The target is a LytTR family DNA-binding domain-containing protein from Pediococcus pentosaceus. Its site is a largely hydrophobic patch where strands lie beside a short helix, and the binder is a nanobody of 124 residues.

Target sequence: MRVEIDPNIKEGEVIIRAPEFTKNITEIQELIKRQNATQKVMTFYSGSTEFYLEVGDILFFETEDRQVRAHTENQLYTTHQRLYELEENLPIEFIRISKSCIVNVNKILALTKSCRTA

Starting nanobody: QVQLQESGGGLVQAGDSLRLSCAASGRTDGIVFMGWFRQAPGKEREFVAGILLDSDKTHYADFVKGRFTISRDNVKNTVYLQMNSLKPEDTAVYYCAALSFDSSSSSGSYIVYWGQGTQVTVSS

Computed backbone of the complex, before any changes:
Amino acid sequence: MRVEIDPNIKEGEVIIRAPEFTKNITEIQELIKRQNATQKVMTFYSGSTEFYLEVGDILFFETEDRQVRAHTENQLYTTHQRLYELEENLPIEFIRISKSCIVNVNKILALTKSCRTA
Amino acid sequence: QVQLQESGGGLVQAGDSLRLSCAASGRTDGIVFMGWFRQAPGKEREFVAGILLDSDKTHYADFVKGRFTISRDNVKNTVYLQMNSLKPEDTAVYYCAALSFDSSSSSGSYIVYWGQGTQVTVSS
């Protein structure tokens, strides 16, 4: 594998040179695609256990009992960040819809099944 | 219950403009957010643009920024999507969505309502 660093280009590129298209090349393409699609990982908690989650999997954040909770399709987590900090740091698909809730609009169909006030 | 009615879709040429409208009716006093989503054949529904009804703050997906503008008129329950410089990759069914707070008797919740969608087709 050869890696070249060119400070003159604006965006990185990946070049795969091979005598033929193989399954290994397809697997590499899919790995790179997943990295580009999942841009941000953040730290969350369930009890005393620390979790690292891709933020794209979060349906919404909400405050309950002075605690910010992050809801996924399968499990509830907490974060130490406040909603205003999350609003500033999350990708653009996260929209603060109220004082107590930030919603992921890309997961909005799943939200209709799960989102409730505390 | 909220009902959403989209209009304004159609068949146009690349570089053309279209204006989509979405009118909300029914129990609209709980609506906090309205927006547009789209779904191309074989793809997942994706966010396009949204507006918060209490502040008029707008949000746009990166892929449409600069070409599309979300707005609403003086009647708070109608939103518009002005789509300029359309490209063939903008071809999709465009859905209006409304996020409403429902404070009915047993508990409050946020509910998402969807329109039926309007087809936008951009030929090259």

Numbering runs sequentially along each chain and follows no antibody scheme. All structures and binding outcomes here are computed, and none has been measured.

At the start, the nanobody's CDR loops cover the target's strand residues Ile95 and Ile97, while its framework residues Phe37, Phe47 and Trp114 lie against the target's Val105 and Ile108. Each round mutates the best design so far, called the parent.

Round 1 introduces F33I/Y110S. The nanobody's Phe33, in CDR1, rests on the target's Ile95, while Tyr110, in CDR3, lies against the target's Ile97, Cys101 and Cys115 and hydrogen-bonds to Ser98. The pair is predicted to weaken binding sharply. No reliable pose emerges, so there are no new contacts to inspect, but losing two aromatic rings plausibly removes too much hydrophobic surface.

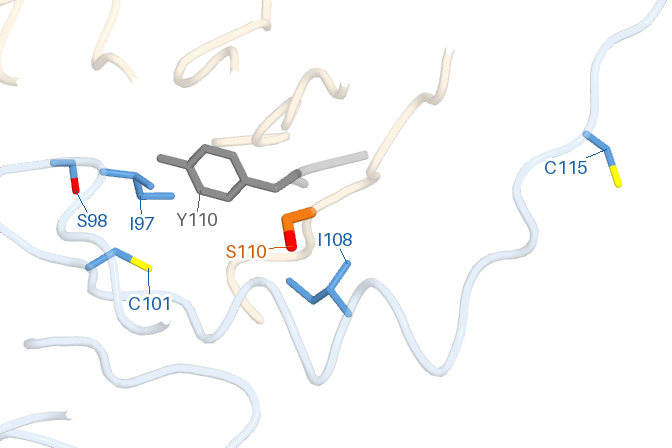
Y110S, with the old side chain gray, the new one orange, and target residues including Ile97, Ser98 and Cys101 blue. These views use one predicted model apiece and draw its polar contacts as dashes; a bond that most other predictions lack is treated as absent in the text.

Round 2 tests L52W/Y110I, replacing the same tyrosine along with CDR2's Leu52, which touches the target's Ile95 and Ile97. By the score, this design is far inferior, and again its placement is uncertain. Tryptophan may crowd the strand, and isoleucine cannot make tyrosine's hydrogen bond, but the two effects cannot be separated.

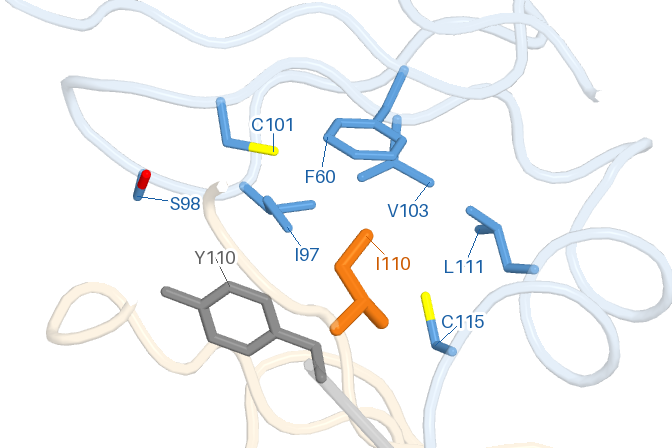
Y110I among target residues including Phe60, Ile97, Ser98 and Cys101.

In round 3, L53W/D56G alters two CDR2 residues that have no lasting contact with the target. Predicted binding is essentially unchanged, and the parent stays. Neither new residue engages the target, which probably explains why such different side chains are tolerated.

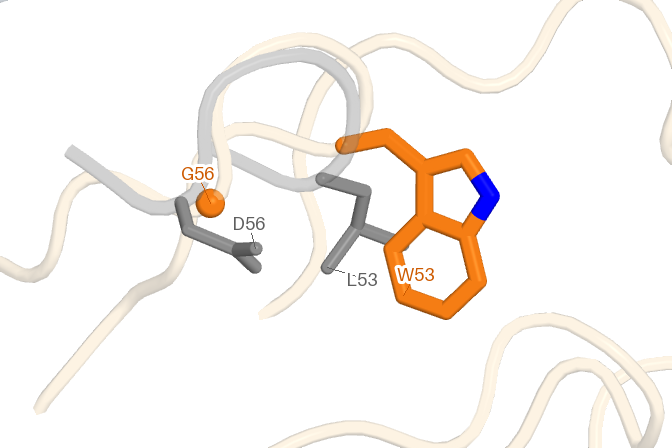
L53W/D56G, with no target residue near enough to be drawn.

Round 4 changes CDR3 with F101I/G108A/S109N. The nanobody's Phe101 makes no stable contact, Gly108 grazes the target's Arg116 and Thr117, and Ser109 leans on Arg116. The variant is about level with the parent by the score and is not kept. None of the new residues holds a contact, suggesting that those touches on the target's tail contribute little.

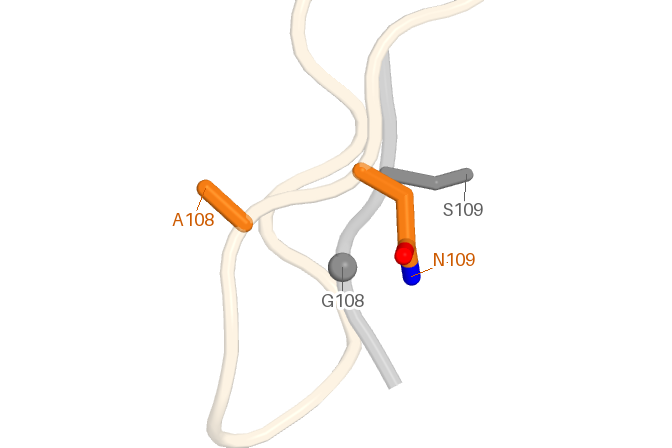
G108A/S109N, with the old binder overlaid on the new pose and no target residue close enough to show.

Round 5 combines L53W/L99I. The nanobody's Leu53 is clear of the target, while Leu99, in CDR3, sits against the target's Ile97. These mutations are predicted to strengthen binding, and the design becomes the parent. Trp53 still makes no steady contact, but Ile99 reaches the target's Ile108 as well as Ile97. Isoleucine branches closer to the backbone than leucine, a shape that may better bridge strand and helix. That makes L99I the likelier contributor, though it is not tested alone.

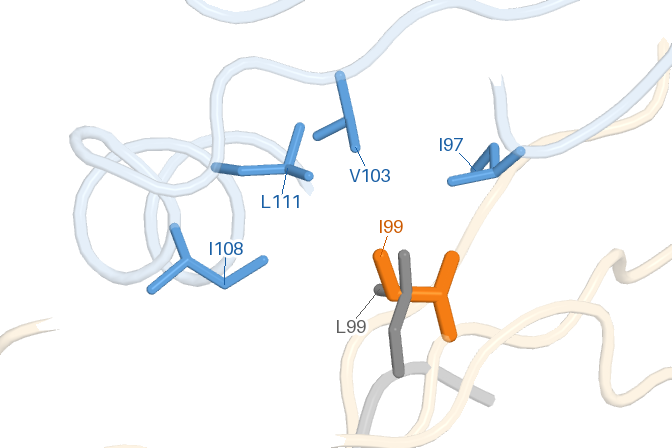
L99I beside the target's Ile97, Val103, Ile108 and Leu111.

Round 6 applies L52V/H59I/Y110V. In this parent, Leu52 touches the target's Ile97 and CDR2's His59 touches Ile95. Tyr110 meets the target's Ile97 and Cys101, with hydrogen bonds to Ser98 and Ser100. The result is much inferior by the score. Val52 and Ile59 preserve their predecessors' contacts, but Val110 touches only the target's Phe60, and the nanobody's Ile99 loses Ile97. Thinner coverage of the strand and the missing hydrogen bonds are likely costs.

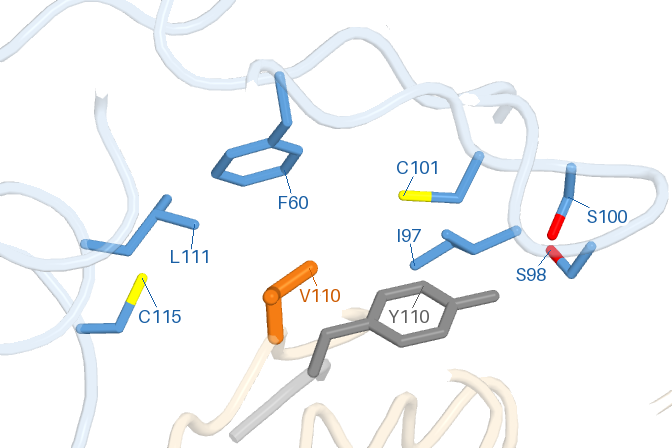
Y110V with target residues including Phe60, Ile97, Ser98 and Ser100.

In round 7, I99T/Y110L replaces the isoleucine that spans the target's Ile97 and Ile108, together with the tyrosine bonded to its two serines. A large weakening of binding is predicted, and the model finds no dependable pose. Threonine brings a hydroxyl into an oily spot while leucine removes one from beside polar partners, so either could be unfavorable.

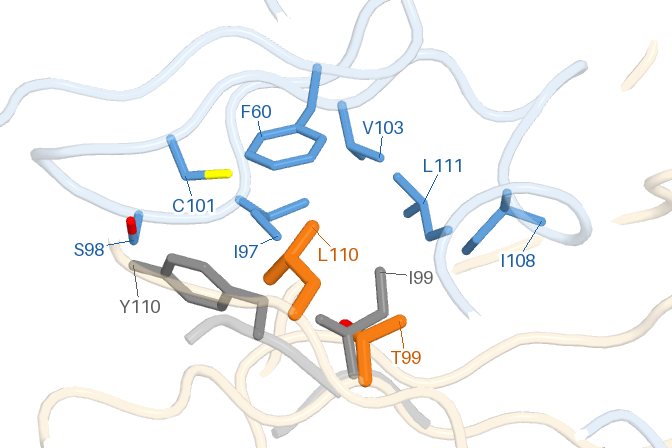
I99T/Y110L near target residues including Ile97, Ser98, Val103 and Ile108.

Round 8 makes I99L/Y110F/V112T, changing those same two residues and CDR3's Val112, which lies on the target's Ile108 and Leu111. This combination is also predicted to weaken binding greatly. Phe110 finds a broad hydrophobic surface on the target, from Phe60 to Ile108, and the new threonine touches the target's Leu109 and hydrogen-bonds to its Thr112. However, Leu99 only brushes the target's Ile97 and Val103, and the framework's Phe37 and Trp114 both lose Ile108. The new contacts apparently fail to repay this rearrangement along the helix.

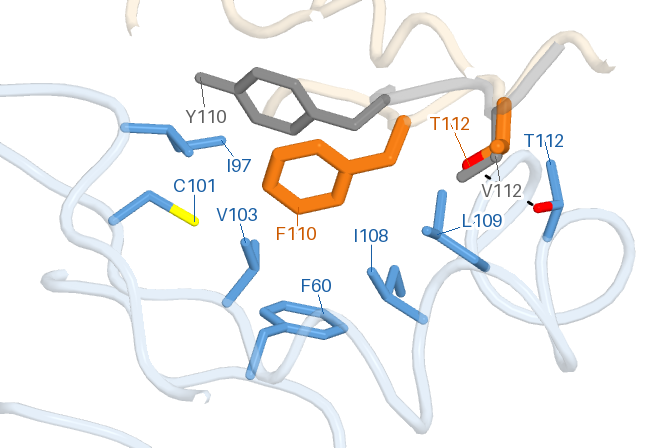
Y110F/V112T, with the old binder overlaid on the new pose, near target residues including Phe60, Ile97, Ile108 and Thr112.

Round 9 brings L52G/S109G/I111P. Of the nanobody residues replaced, only Leu52 has a steady partner, the target's Ile97. The score places the variant far below the parent. None of the new residues engages the target, and the framework's Trp114 loses its contact with Ile108. Glycine at 52 leaves no side chain to meet the strand, while proline at 111 may distort the end of CDR3.

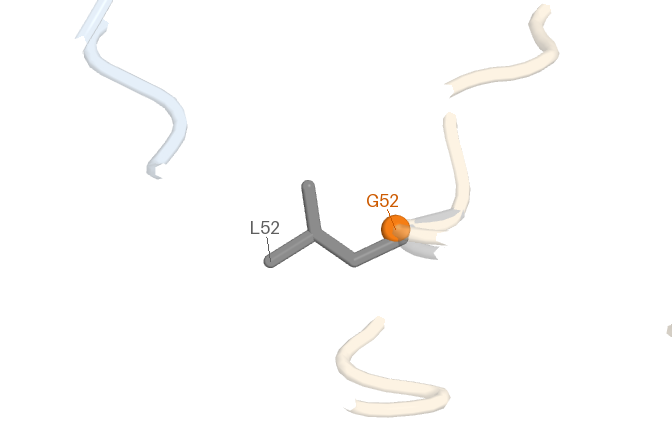
L52G, with the old binder overlaid on the new pose and no target residue within drawing range.

Round 10 pairs V32I/Y110F. CDR1's Val32 contacts the target's Ile97, and Tyr110 has its contacts with Ile97, Cys101 and the two serines. Binding is predicted to weaken substantially. Both new residues touch Ile97, and the nanobody's Lys57 gains a salt bridge to the target's Glu87, but Phe110 lacks the hydrogen bonds and the Cys101 contact. This suggests that the tyrosine's hydroxyl matters in this pose, although the larger residue at 32 could share the blame.

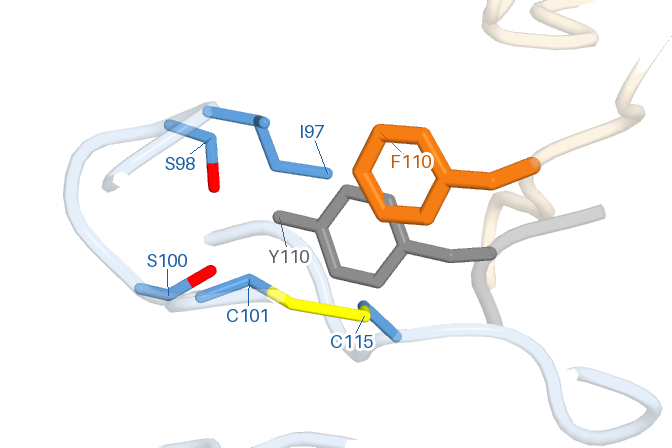
Y110F beside target residues including Ile97, Ser98, Ser100 and Cys101.

Round 11 tries L52N/Y110P, replacing the leucine on the target's Ile97 and the tyrosine that also reaches Cys101, Ser98 and Ser100. The design is superior by the score and becomes the parent. Its pose shifts: Asn52 hydrogen-bonds to the backbone of the target's Arg96 and Ile97, and Pro110 settles against the target's Phe60, Cys101 and Leu111. The nanobody's Lys57 pairs with the target's Glu87 and its Phe101 meets the target's Cys101, though Ile99 loses Ile108.

An asparagine amide suits exposed strand backbone, and proline offers a compact hydrophobic ring that also restrains a loop. Together they seem to support a different fit that does without the tyrosine, and neither can be credited alone.

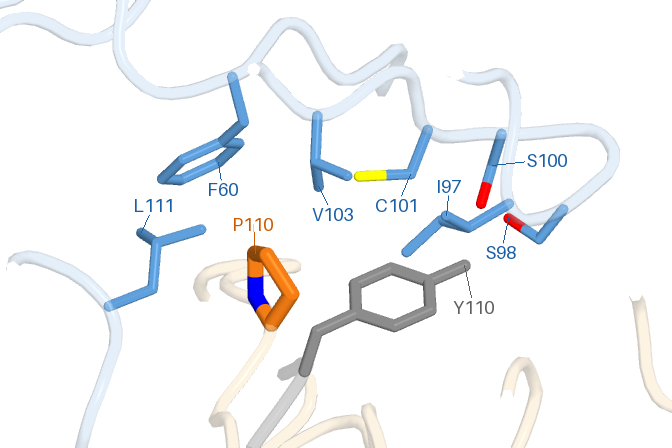
Y110P among target residues including Phe60, Ile97, Cys101 and Leu111.

Round 12 introduces P110I/V112Y. The nanobody's Pro110 sits on the target's Phe60, Cys101 and Leu111, and Val112 on Ile108 and Leu111. Here the prediction is for much weaker binding. Tyr112 keeps valine's partners, but the pose moves and Ile110 touches only the target's Ile97. The nanobody's Phe33 loses Ile97 and its Phe101 loses the target's Cys101. Removing proline's restraint or adding bulk against the helix could each unsettle the fit.

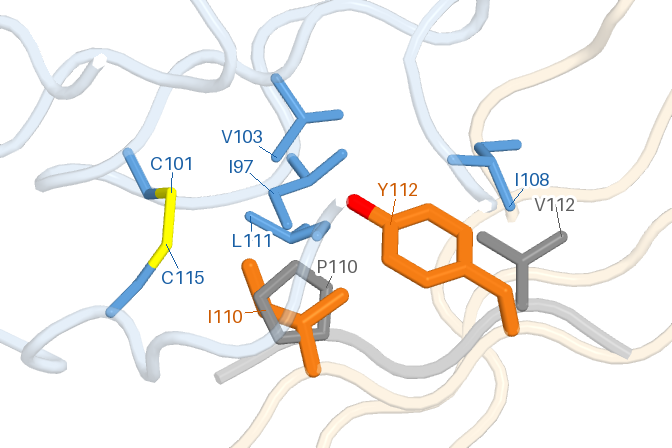
P110I/V112Y, with the old binder overlaid on the new pose, near target residues including Ile97, Cys101, Ile108 and Leu111.

In round 13, F33R/S109Y replaces a phenylalanine covering the target's Ile95 and Ile97 and a serine that just reaches its Phe60. The variant proves far inferior by the score, with no trustworthy pose. Arginine would place a charge against two hydrophobic side chains, a probable penalty, and tyrosine may be too large for position 109.

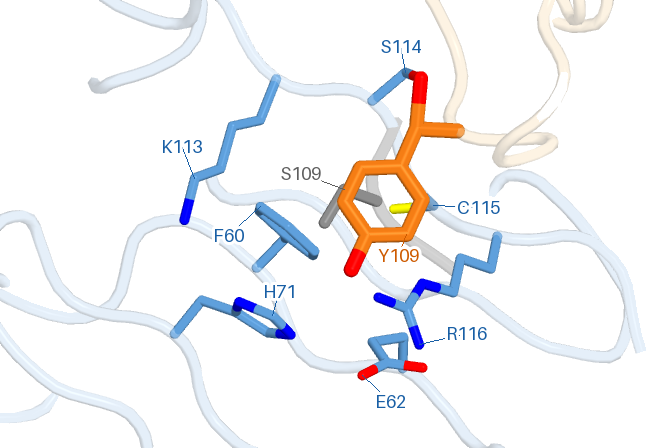
S109Y amid target residues including Phe60, Glu62, His71 and Lys113.

Round 14 tests N52G/P110Y. Asn52 holds the backbone of the target's Arg96 and Ile97, and Pro110 rests on its Phe60, Cys101 and Leu111. The mutations are predicted to weaken binding severely. The pose shifts and Tyr110 recovers the target's Ile97, Cys101 and Ser98, but Gly52 has no steady partner. The nanobody's Phe101 and Val112 lose the target's Cys101 and Leu111, respectively. Restoring the tyrosine seems insufficient when position 52 offers neither packing nor hydrogen bonds.

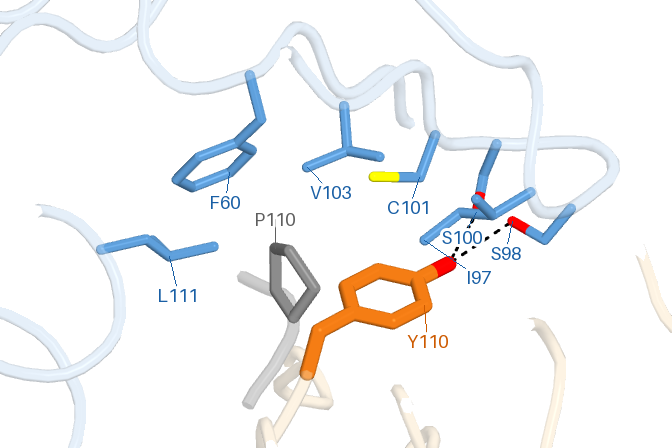
P110Y with target residues including Phe60, Ile97, Ser98 and Cys101.

Round 15 makes S109G/I111F/V112A. The nanobody's Ser109 skims the target's Phe60, Ile111 has no stable contact, and Val112 touches the target's Ile108 and Leu111. This set is predicted to strengthen binding and is kept. Gly109 still only skims Phe60, while Phe111 lies against the target's Lys113. Ala112 retains valine's contacts and adds backbone-to-backbone hydrogen bonds with the target's Leu111 and Lys113. The nanobody's Ile99 regains Ile108, and its Asp102 forms a salt bridge with Lys113. The smaller alanine may let the two backbones approach, with phenylalanine covering the lysine's hydrocarbon stem, though no mutation is isolated.

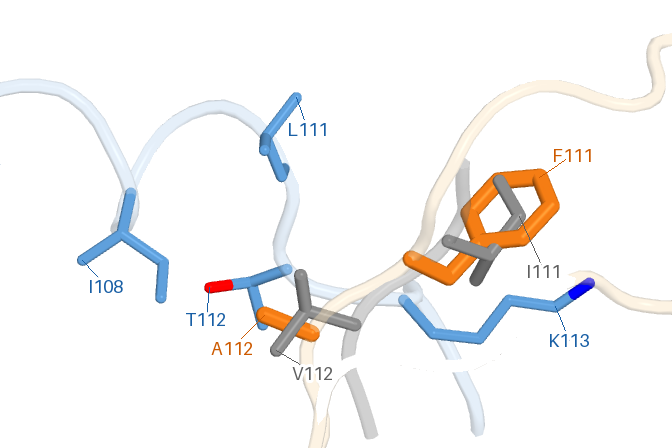
I111F/V112A beside the target's Ile108, Leu111, Thr112 and Lys113.

The round 15 design is the best overall, carrying L52N/L53W/L99I/S109G/Y110P/I111F/V112A. It is far superior to the start by the score, and its interface is predicted with confidence.

Final nanobody: QVQLQESGGGLVQAGDSLRLSCAASGRTDGIVFMGWFRQAPGKEREFVAGINWDSDKTHYADFVKGRFTISRDNVKNTVYLQMNSLKPEDTAVYYCAAISFDSSSSSGGPFAYWGQGTQVTVSS

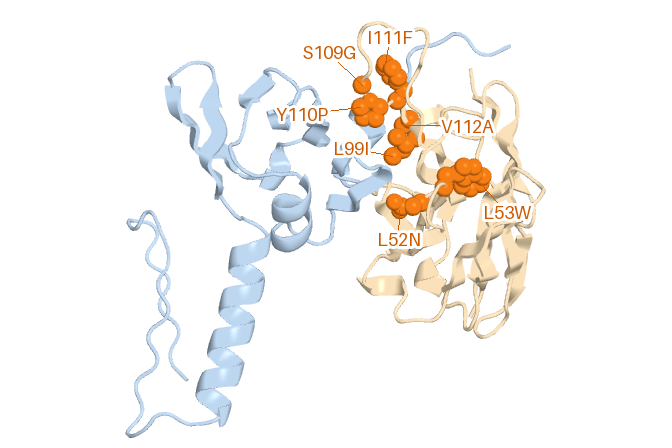
The final complex, with the target pale blue, the nanobody pale orange, and side chains that differ from the start as orange spheres.

For this target, the predictions favor hydrophobic cover over Ile95, Ile97, Val105 and Ile108. The nanobody supplies it through Val32, Phe33 and His59 on the strand, Phe37, Phe47 and Trp114 from the framework, and an isoleucine at 99 spanning strand and helix. Asparagine at 52, bonding to the target's Arg96 backbone, is favored together with proline at 110 against its Phe60 and Cys101. So is a small residue at 112, whose backbone pairs with the target's, alongside an aromatic at 111. At the rim, the nanobody's Lys57 and Asp102 complement the target's Glu87 and Lys113.

The predictions disfavor designs with glycine at 52, a small or charged residue at 33, or threonine or tyrosine at 112. They also disfavor every tested replacement of Tyr110 except proline accompanied by Asn52. Since all of these mutations came in combinations, the safest reading is to preserve the hydrophobic cover and treat positions 52 and 110 as a pair.